# Reading a minibinder interface on Vibrio CrcB

The target is the camphor resistance protein CrcB from Vibrio, or possibly one domain of it: MFKVATILLSASLCSLSASAEDSIIRLSSQHSVSKTADQFVTTIQEKGFNVFARVDHKANAEKVGMELRPTQVVIFGNPKVGTKLMQCSQEVAIDLPQKALIYEDKQGKTWIAYNNPMYLKDRHGMKGCDQVLAKINGVLNNLASQAASN

The starting design is a 71-residue minibinder: DNDPAALFAAGEYFGIDPDSAEARAIVRARREFNARMRAEGKLHRYMSYEDQARYQRELDEYLEEVRRRRQ

A model of the two together, with the target as the first chain:
């Protein structure tokens, strides 16, 4: 005869802030906006993505005497991947190349954010590329997560 | 070599299986090329469009050569 063991399931809720259901996916970063953006650029270059531009919105605001919390956009991509998406719907080109937004919110927290590929699918009525979109979603999460962590 | 995003990029760019030995060789070669370009000051975080385009062209030529040598 064996005693019934009561298994206490302690749920440790890690505070993961990502929301995959929104039009914008965002992850918290342990670093400043500048460091997160620099790490993102290094990460995507090492992984074989092109960096097309960096836009420092705070620096631009300062040039015109206006205040803005740290806000940067990195415009990046892979032309072959982008072309595959445009073959599904040419209009998705208005949202390409992909962009990473790195910003500090009102509470002083740093985020890295990007357009949800499923939002792009719905916006542009994309058909026949669900597998590519799912792969891109995983890749974007990997790139952003790496930039946001130590 | 087991970097999923890098293997995805290589696989998509060259139309090859991202799990293949060829994809892994491409990822390794790109890493080596980038290390050299950084040491030479030709790859950095703030590049003009023209400098980015030149870097990309040279990388593409190098990776195509790496692929040809494996055939």
């Amino acid at each position: 005869m064996f005693k019934v063991a009561t298994i206490l399931l302690s749920a440790s809720l890690c505070s993961l802030s990502a929301s995959a259901e929104d039009s914008i996916i965002r992850l918290s970063s342990q670093h400043s906006v500048s460091k997160t953006a620099d790490q993102f650029v290094t990460t995507i270059q090492e992984k074989g993505f092109n960096v097309f531009a960096r836009v420092d919105h705070k620096a631009n605001a300062e040039k015109v005497g206006m205040e803005l919390r740290p806000t940067q956009v990195v415009i990046f991509g892979n032309p072959k991947v982008g072309t595959k998406l445009m073959q599904c719907s040419q209009e998705v080109a208005i949202d390409l190349p992909q962009k990473a937004l790195i910003y500090e919110d009102k509470q002083g927290k740093t985020w890295i954010a990007y357009n949800n590929p499923m939002y792009l699918k719905d916006r542009h009525g994309m058909k026949g590329c669900d597998q590519v979109l799912a792969k891109i979603n995983g890749v974007l999460n990997n790139l952003a997560s790496q930039a946001a962590s130590n | 070599d087991n970097d999923p995003a890098a293997l995805f990029a290589a696989g998509e760019y060259f139309g090859i299986d991202p799990d293949s030995a060829e994809a892994r060789a491409i990822v390794r070669a790109r890493r080596e090329f980038n290390a050299r370009m950084r040491a030479e000051g030709k790859l950095h975080r703030y590049m003009s469009y023209e400098d980015q385009a030149r870097y990309q062209r040279e990388l593409d030529e190098y990776l195509e050569e790496v692929r040809r040598r494996r055939q």

The target site includes a helical stretch from Asp38 to Lys47, a loop at Gly48 and Phe49, and strand residues from Asn50 to Arg54. Two more segments, Asn78 to Lys84 and Lys135 to Leu143, also contribute. All structures and binding outcomes here are computed predictions, not measurements.

Each round makes one mutation in the template, meaning the best design so far, and compares the variant with it.

## Helices 1 and 2 of the binder

Round 1 tests R30H in helix 2. The starting design cannot be placed reliably on the target, so Arg30 has no assignable contacts. The mutation weakens predicted binding. His30 cannot be placed either, which leaves the drop unexplained.

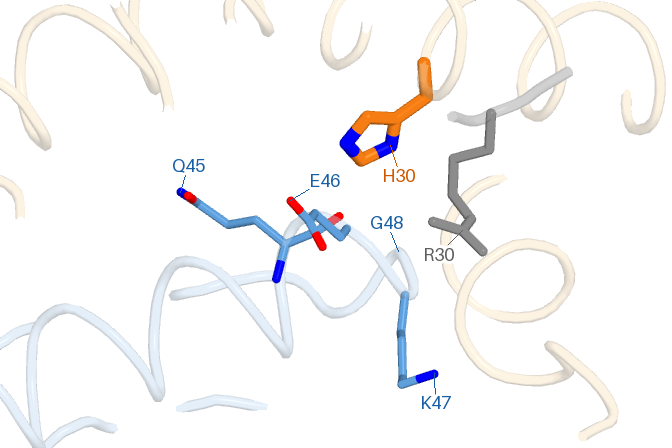
R30H, with the old side chain in gray, the new one in orange and target residues Gln45, Glu46, Lys47 and Gly48 in blue. Here and below, any dashes link polar atoms that lie close in one sampled model; some don't hold up in repeat predictions, and the text doesn't count them.

Round 2 tries E12M in helix 1, where the partners of Glu12 are likewise unknown. The binder bearing E12M is predicted to perform about like the template. Its position remains uncertain, and the mutation is not kept.

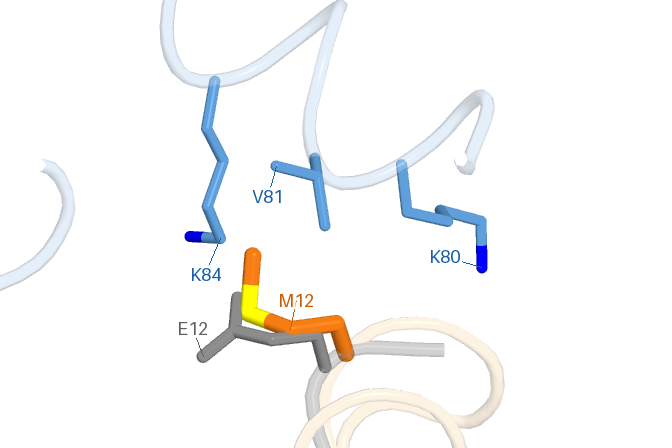
E12M with target residues Lys80, Val81 and Lys84.

Round 3 returns to the unplaced Arg30 and reverses its charge with R30E. With this mutation, the complex is expected to form less readily, and again no dependable arrangement emerges. Both replacements give up a long, positive side chain, which may matter, though no contact confirms it.

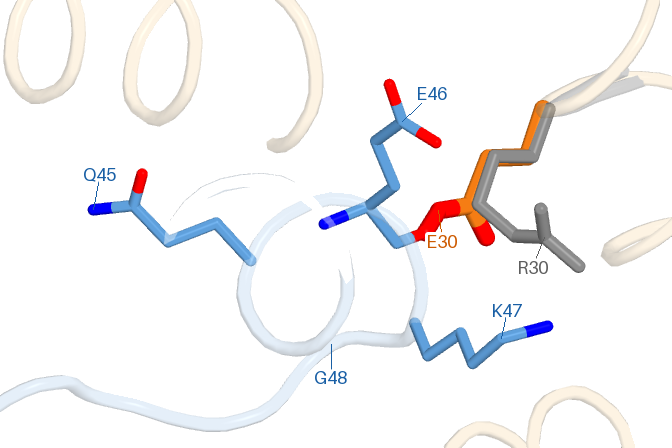
R30E near target residues Gln45 to Gly48, with the old binder laid onto the new pose.

Round 4 makes A5V in helix 1, enlarging an alanine whose contacts are also undefined. The mutation strengthens predicted binding and joins the template. The binder now has a credible position, with Val5 against the target's Lys47, Phe49 and Asn142. Valine's branched, nonpolar side chain probably fills space that alanine's lone methyl cannot.

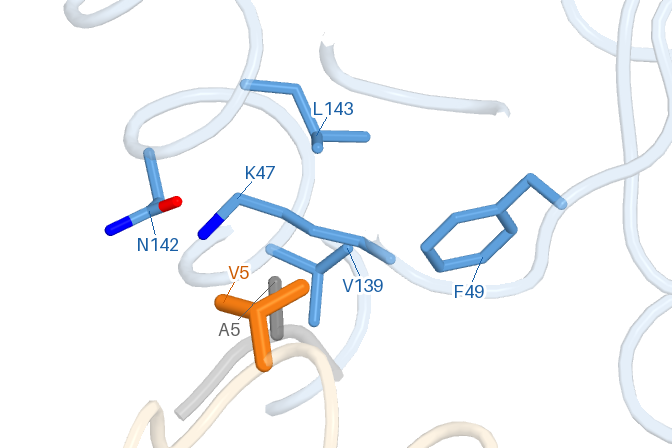
A5V among target residues Lys47, Phe49, Val139, Asn142 and Leu143.

## Polar contacts around the site

Round 5 applies D3N to the binder's Asp3, a loop residue that forms a salt bridge with the target's Lys47. The variant falls far short of the template in predicted binding, and its placement becomes unreliable. Asparagine is nearly the same shape as aspartate but neutral, so the lost charge is the likely cause.

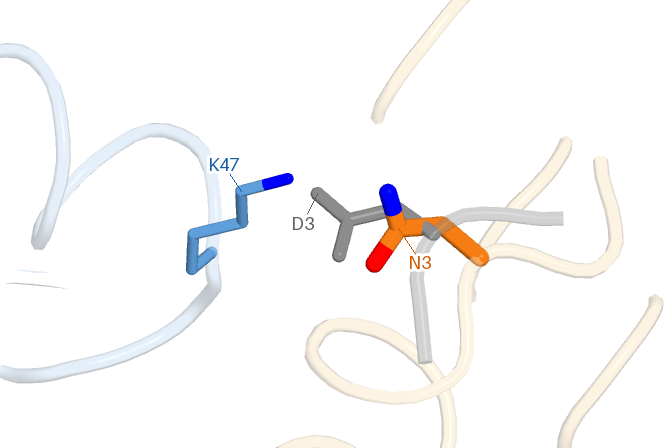
D3N beside target residue Lys47.

Round 6 tests N34H in helix 2, where Asn34 hydrogen-bonds to the backbone of the target's Gln45. With histidine there, the complex is predicted to form less readily. The new contacts are uncertain, but a bulkier ring may be unable to reproduce the amide's hydrogen-bond geometry.

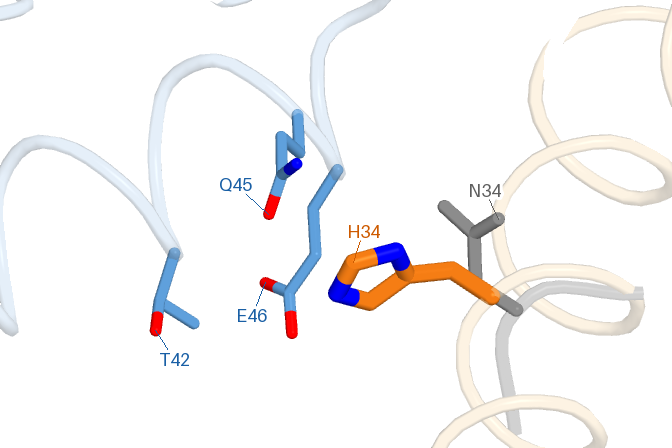
N34H with target residues Thr42, Gln45 and Glu46.

Round 7 tries E12Y. In the current template, Glu12 rests against the target's Val81 and forms a salt bridge with its Lys84. The mutation weakens modelled binding and leaves no trustworthy pose. Tyrosine cannot supply the salt bridge, which plausibly explains the loss. Methionine could not either, but it was tested in a design with no settled interface to lose.

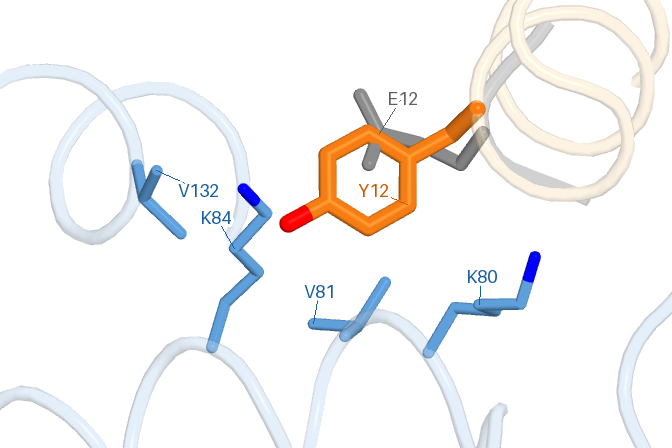
E12Y with target residues Lys80, Val81, Lys84 and Val132.

Round 8 makes R38N in helix 2, replacing an arginine that pairs with the target's Glu46. The binder bearing R38N underperforms the template in the prediction and can no longer be placed with confidence. Short, neutral asparagine is presumably a poor substitute opposite a negative charge.

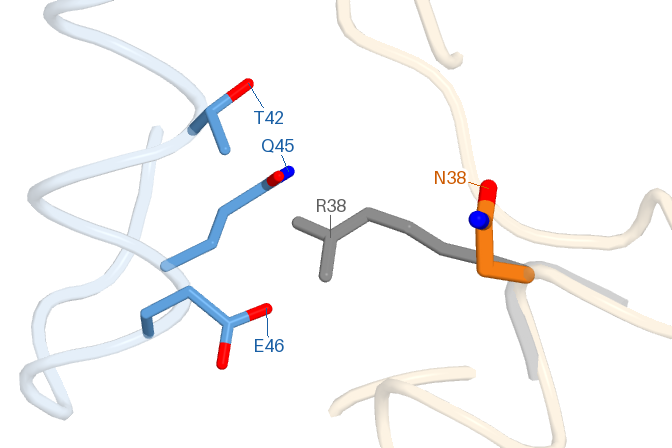
R38N near target residues Thr42, Gln45 and Glu46, with the variant laid onto the earlier design's pose.

Round 9 tests E12D, shortening the binder glutamate that touches the target's Val81 and Lys84. After this change, the complex is expected to form far less readily, and its geometry is unresolved. Aspartate keeps the charge, so reach probably matters too: one less methylene could compromise both the packing and the salt bridge. The template still carries only A5V.

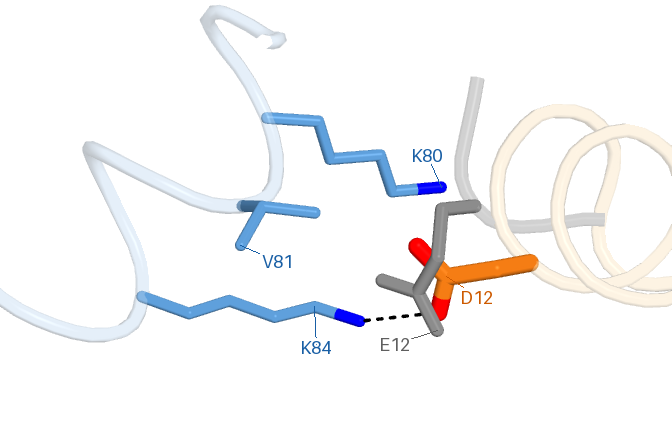
E12D with target residues Lys80, Val81 and Lys84.

## The patch around the target's Val81 and Val139

Round 10 makes F8W in helix 1, where Phe8 lies against the target's Val81, Lys135 and Val139. The mutation greatly strengthens predicted binding and is carried forward. Trp8 keeps those partners and also reaches the target's Phe49, suggesting that its larger ring system covers this mostly nonpolar patch more completely.

Contacts shift elsewhere too. The binder's Tyr46 and Gln56 gain hydrogen bonds to the target's Gln72 and Asn50, respectively, while the binder's Ala9 loses touch with the target's Gly48. Some of the benefit may therefore come from how the whole binder settles.

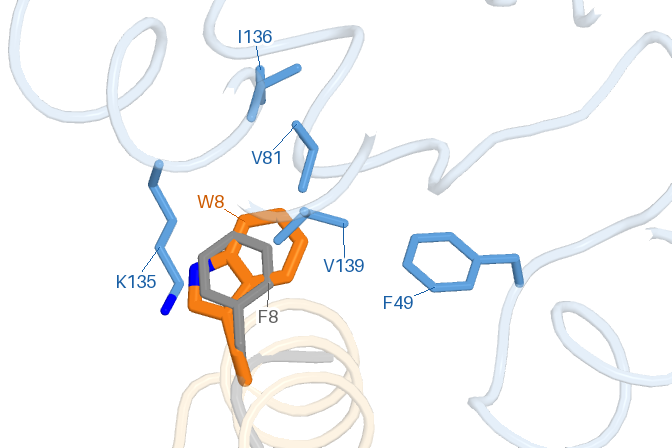
F8W among target residues Phe49, Val81, Lys135, Ile136 and Val139.

## The loop between binder helices 2 and 3

Round 11 tries L43H at a leucine that leans on the target's Gln45. The variant is predicted to underperform the template. His43 makes a hydrogen bond to Gln45 in place of the packing. Such a bond must compete with water, so it may be worth less than the contact it replaces.

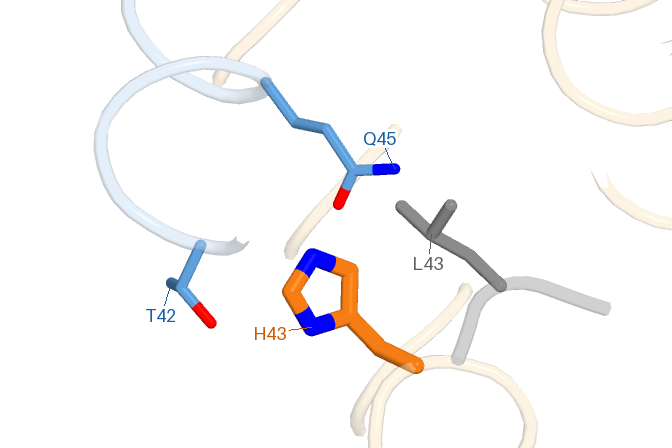
L43H with target residues Thr42 and Gln45.

Round 12 tests R45P. The binder's Arg45 contacts the target's Asp38 and Val41, hydrogen-bonds to Thr42, and uses its backbone to bond with Arg54. With proline in its place, the complex is predicted to form far more readily, and this variant becomes the template.

Pro45 retains the packing and the backbone bond. The bond to the target's Thr42 disappears, as does the one between the binder's Tyr46 and the target's Gln72, so the contacts alone do not explain the gain. One possibility is that proline restricts the loop to a shape suited to the target, lowering the cost of ordering it.

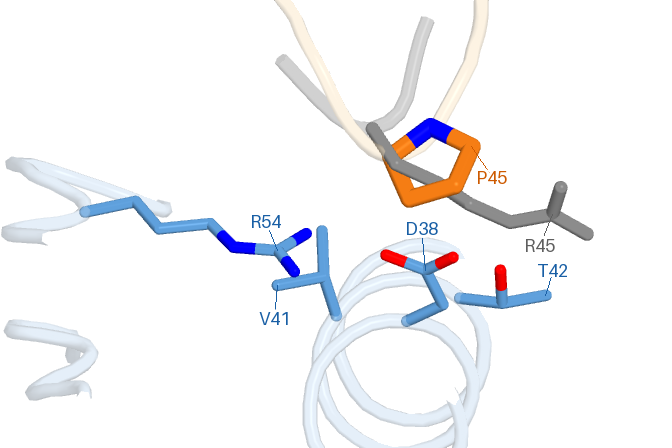
R45P with target residues Asp38, Val41, Thr42 and Arg54.

## Helix 1 beside the target's Lys47

Round 13 makes V5Q. The binder's Val5 now sits among the target's Lys47, Phe49, Val139 and Asn142. The mutation weakens computed binding. Gln5 adds a hydrogen bond to Lys47 and still touches Val139 and Asn142, but loses Phe49.

Farther away, the binder's Arg30 gains a hydrogen bond to the backbone of the target's Glu46, while its Asn34 loses one to Glu46. Its Arg38 and His44 also gain bonds to the target's Gln45. The added bonds do not compensate, which suggests that nonpolar contact with Phe49 is what position 5 mainly contributes.

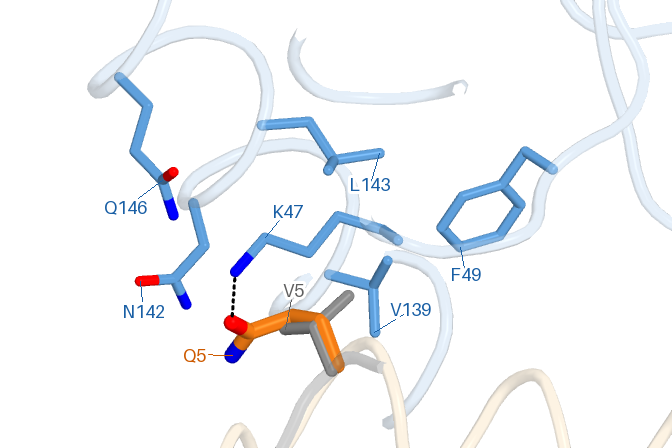
V5Q among target residues Lys47, Phe49, Val139, Asn142, Leu143 and Gln146.

Round 14 tries A6Q at the neighboring alanine, which touches the target's Lys47. The binder bearing A6Q does worse than the template in the prediction. Gln6 still touches Lys47, the binder's Asp3 now packs against that lysine, and its Arg38 gains a hydrogen bond to the target's Gln45. These contacts offer no clear cause, although confining a long, flexible side chain may carry a cost.

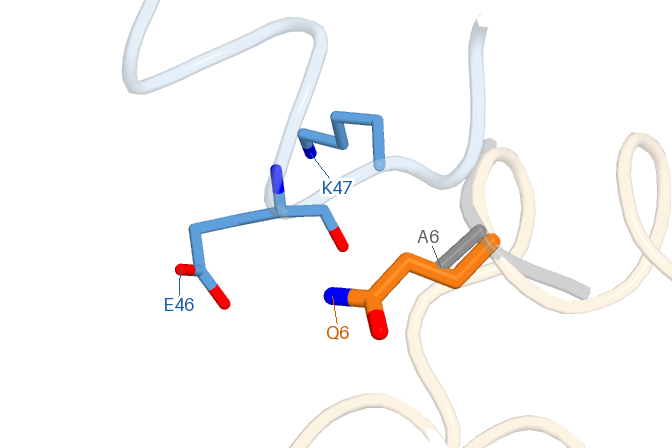
A6Q with target residues Glu46 and Lys47.

## Along the target's strand

Round 15 tests Y46H in the binder's loop, where Tyr46 lies against the target's Arg54. With this mutation, the complex is expected to form about as readily as before. His46 instead contacts the target's Asp38 and hydrogen-bonds to it. One interaction seems to offset the other, and the template keeps tyrosine.

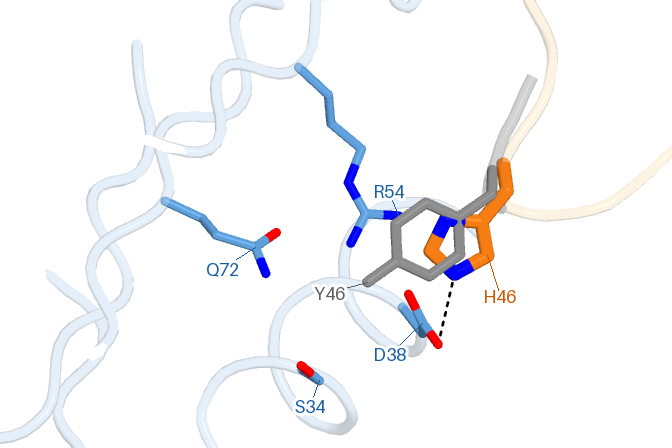
Y46H with target residues Ser34, Asp38, Arg54 and Gln72.

Round 16 makes Y49Q in helix 3, where Tyr49 only grazes the target's Phe52. The mutation leaves predicted binding essentially unchanged and is not kept. Gln49 brushes Phe52 just as lightly, and the binder's Asn34 loses its hydrogen bond to the target's Glu46 without evident cost. Position 49 is probably too peripheral for this swap to matter.

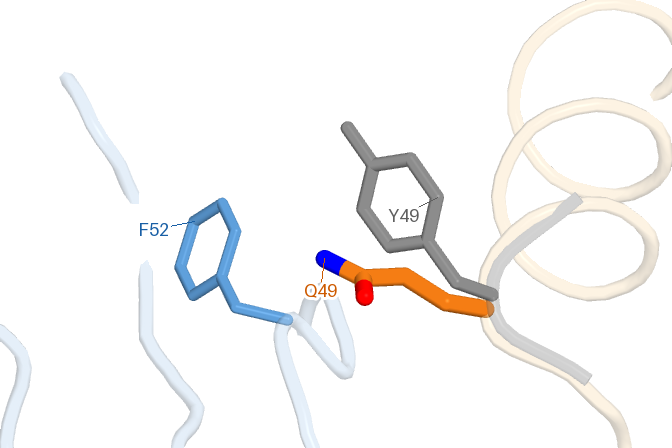
Y49Q beside target residue Phe52.

## The whole interface

The best design of the series carries A5V/F8W/R45P, ranks far above the start and has a confidently predicted interface: DNDPVALWAAGEYFGIDPDSAEARAIVRARREFNARMRAEGKLHPYMSYEDQARYQRELDEYLEEVRRRRQ

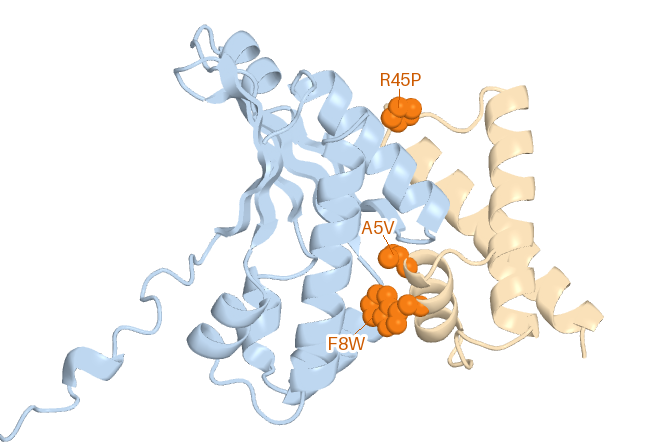
The final complex, with the target in pale blue, the binder in pale orange and the side chains that differ from the start as orange spheres.

The predictions favor a nonpolar anchor on binder helix 1, with a compact valine at position 5 and a broad tryptophan at position 8, both meeting the target's Phe49 and Val139. Around it they favor complementary charges of sufficient reach: the binder's Asp3, Glu12 and Arg38 opposite the target's Lys47, Lys84 and Glu46, respectively.

Elsewhere on the binder, they prefer Arg30 against the target's Gly48, the small amide of Asn34 and nonpolar Leu43 at the target's Gln45, and proline at loop position 45. Positions 46 and 49 each tolerate the one replacement tried. The changes to avoid are neutralizing or shortening the salt-bridging side chains, putting glutamine at position 5 or 6, and trading nonpolar packing at position 5 or 43 for a hydrogen bond.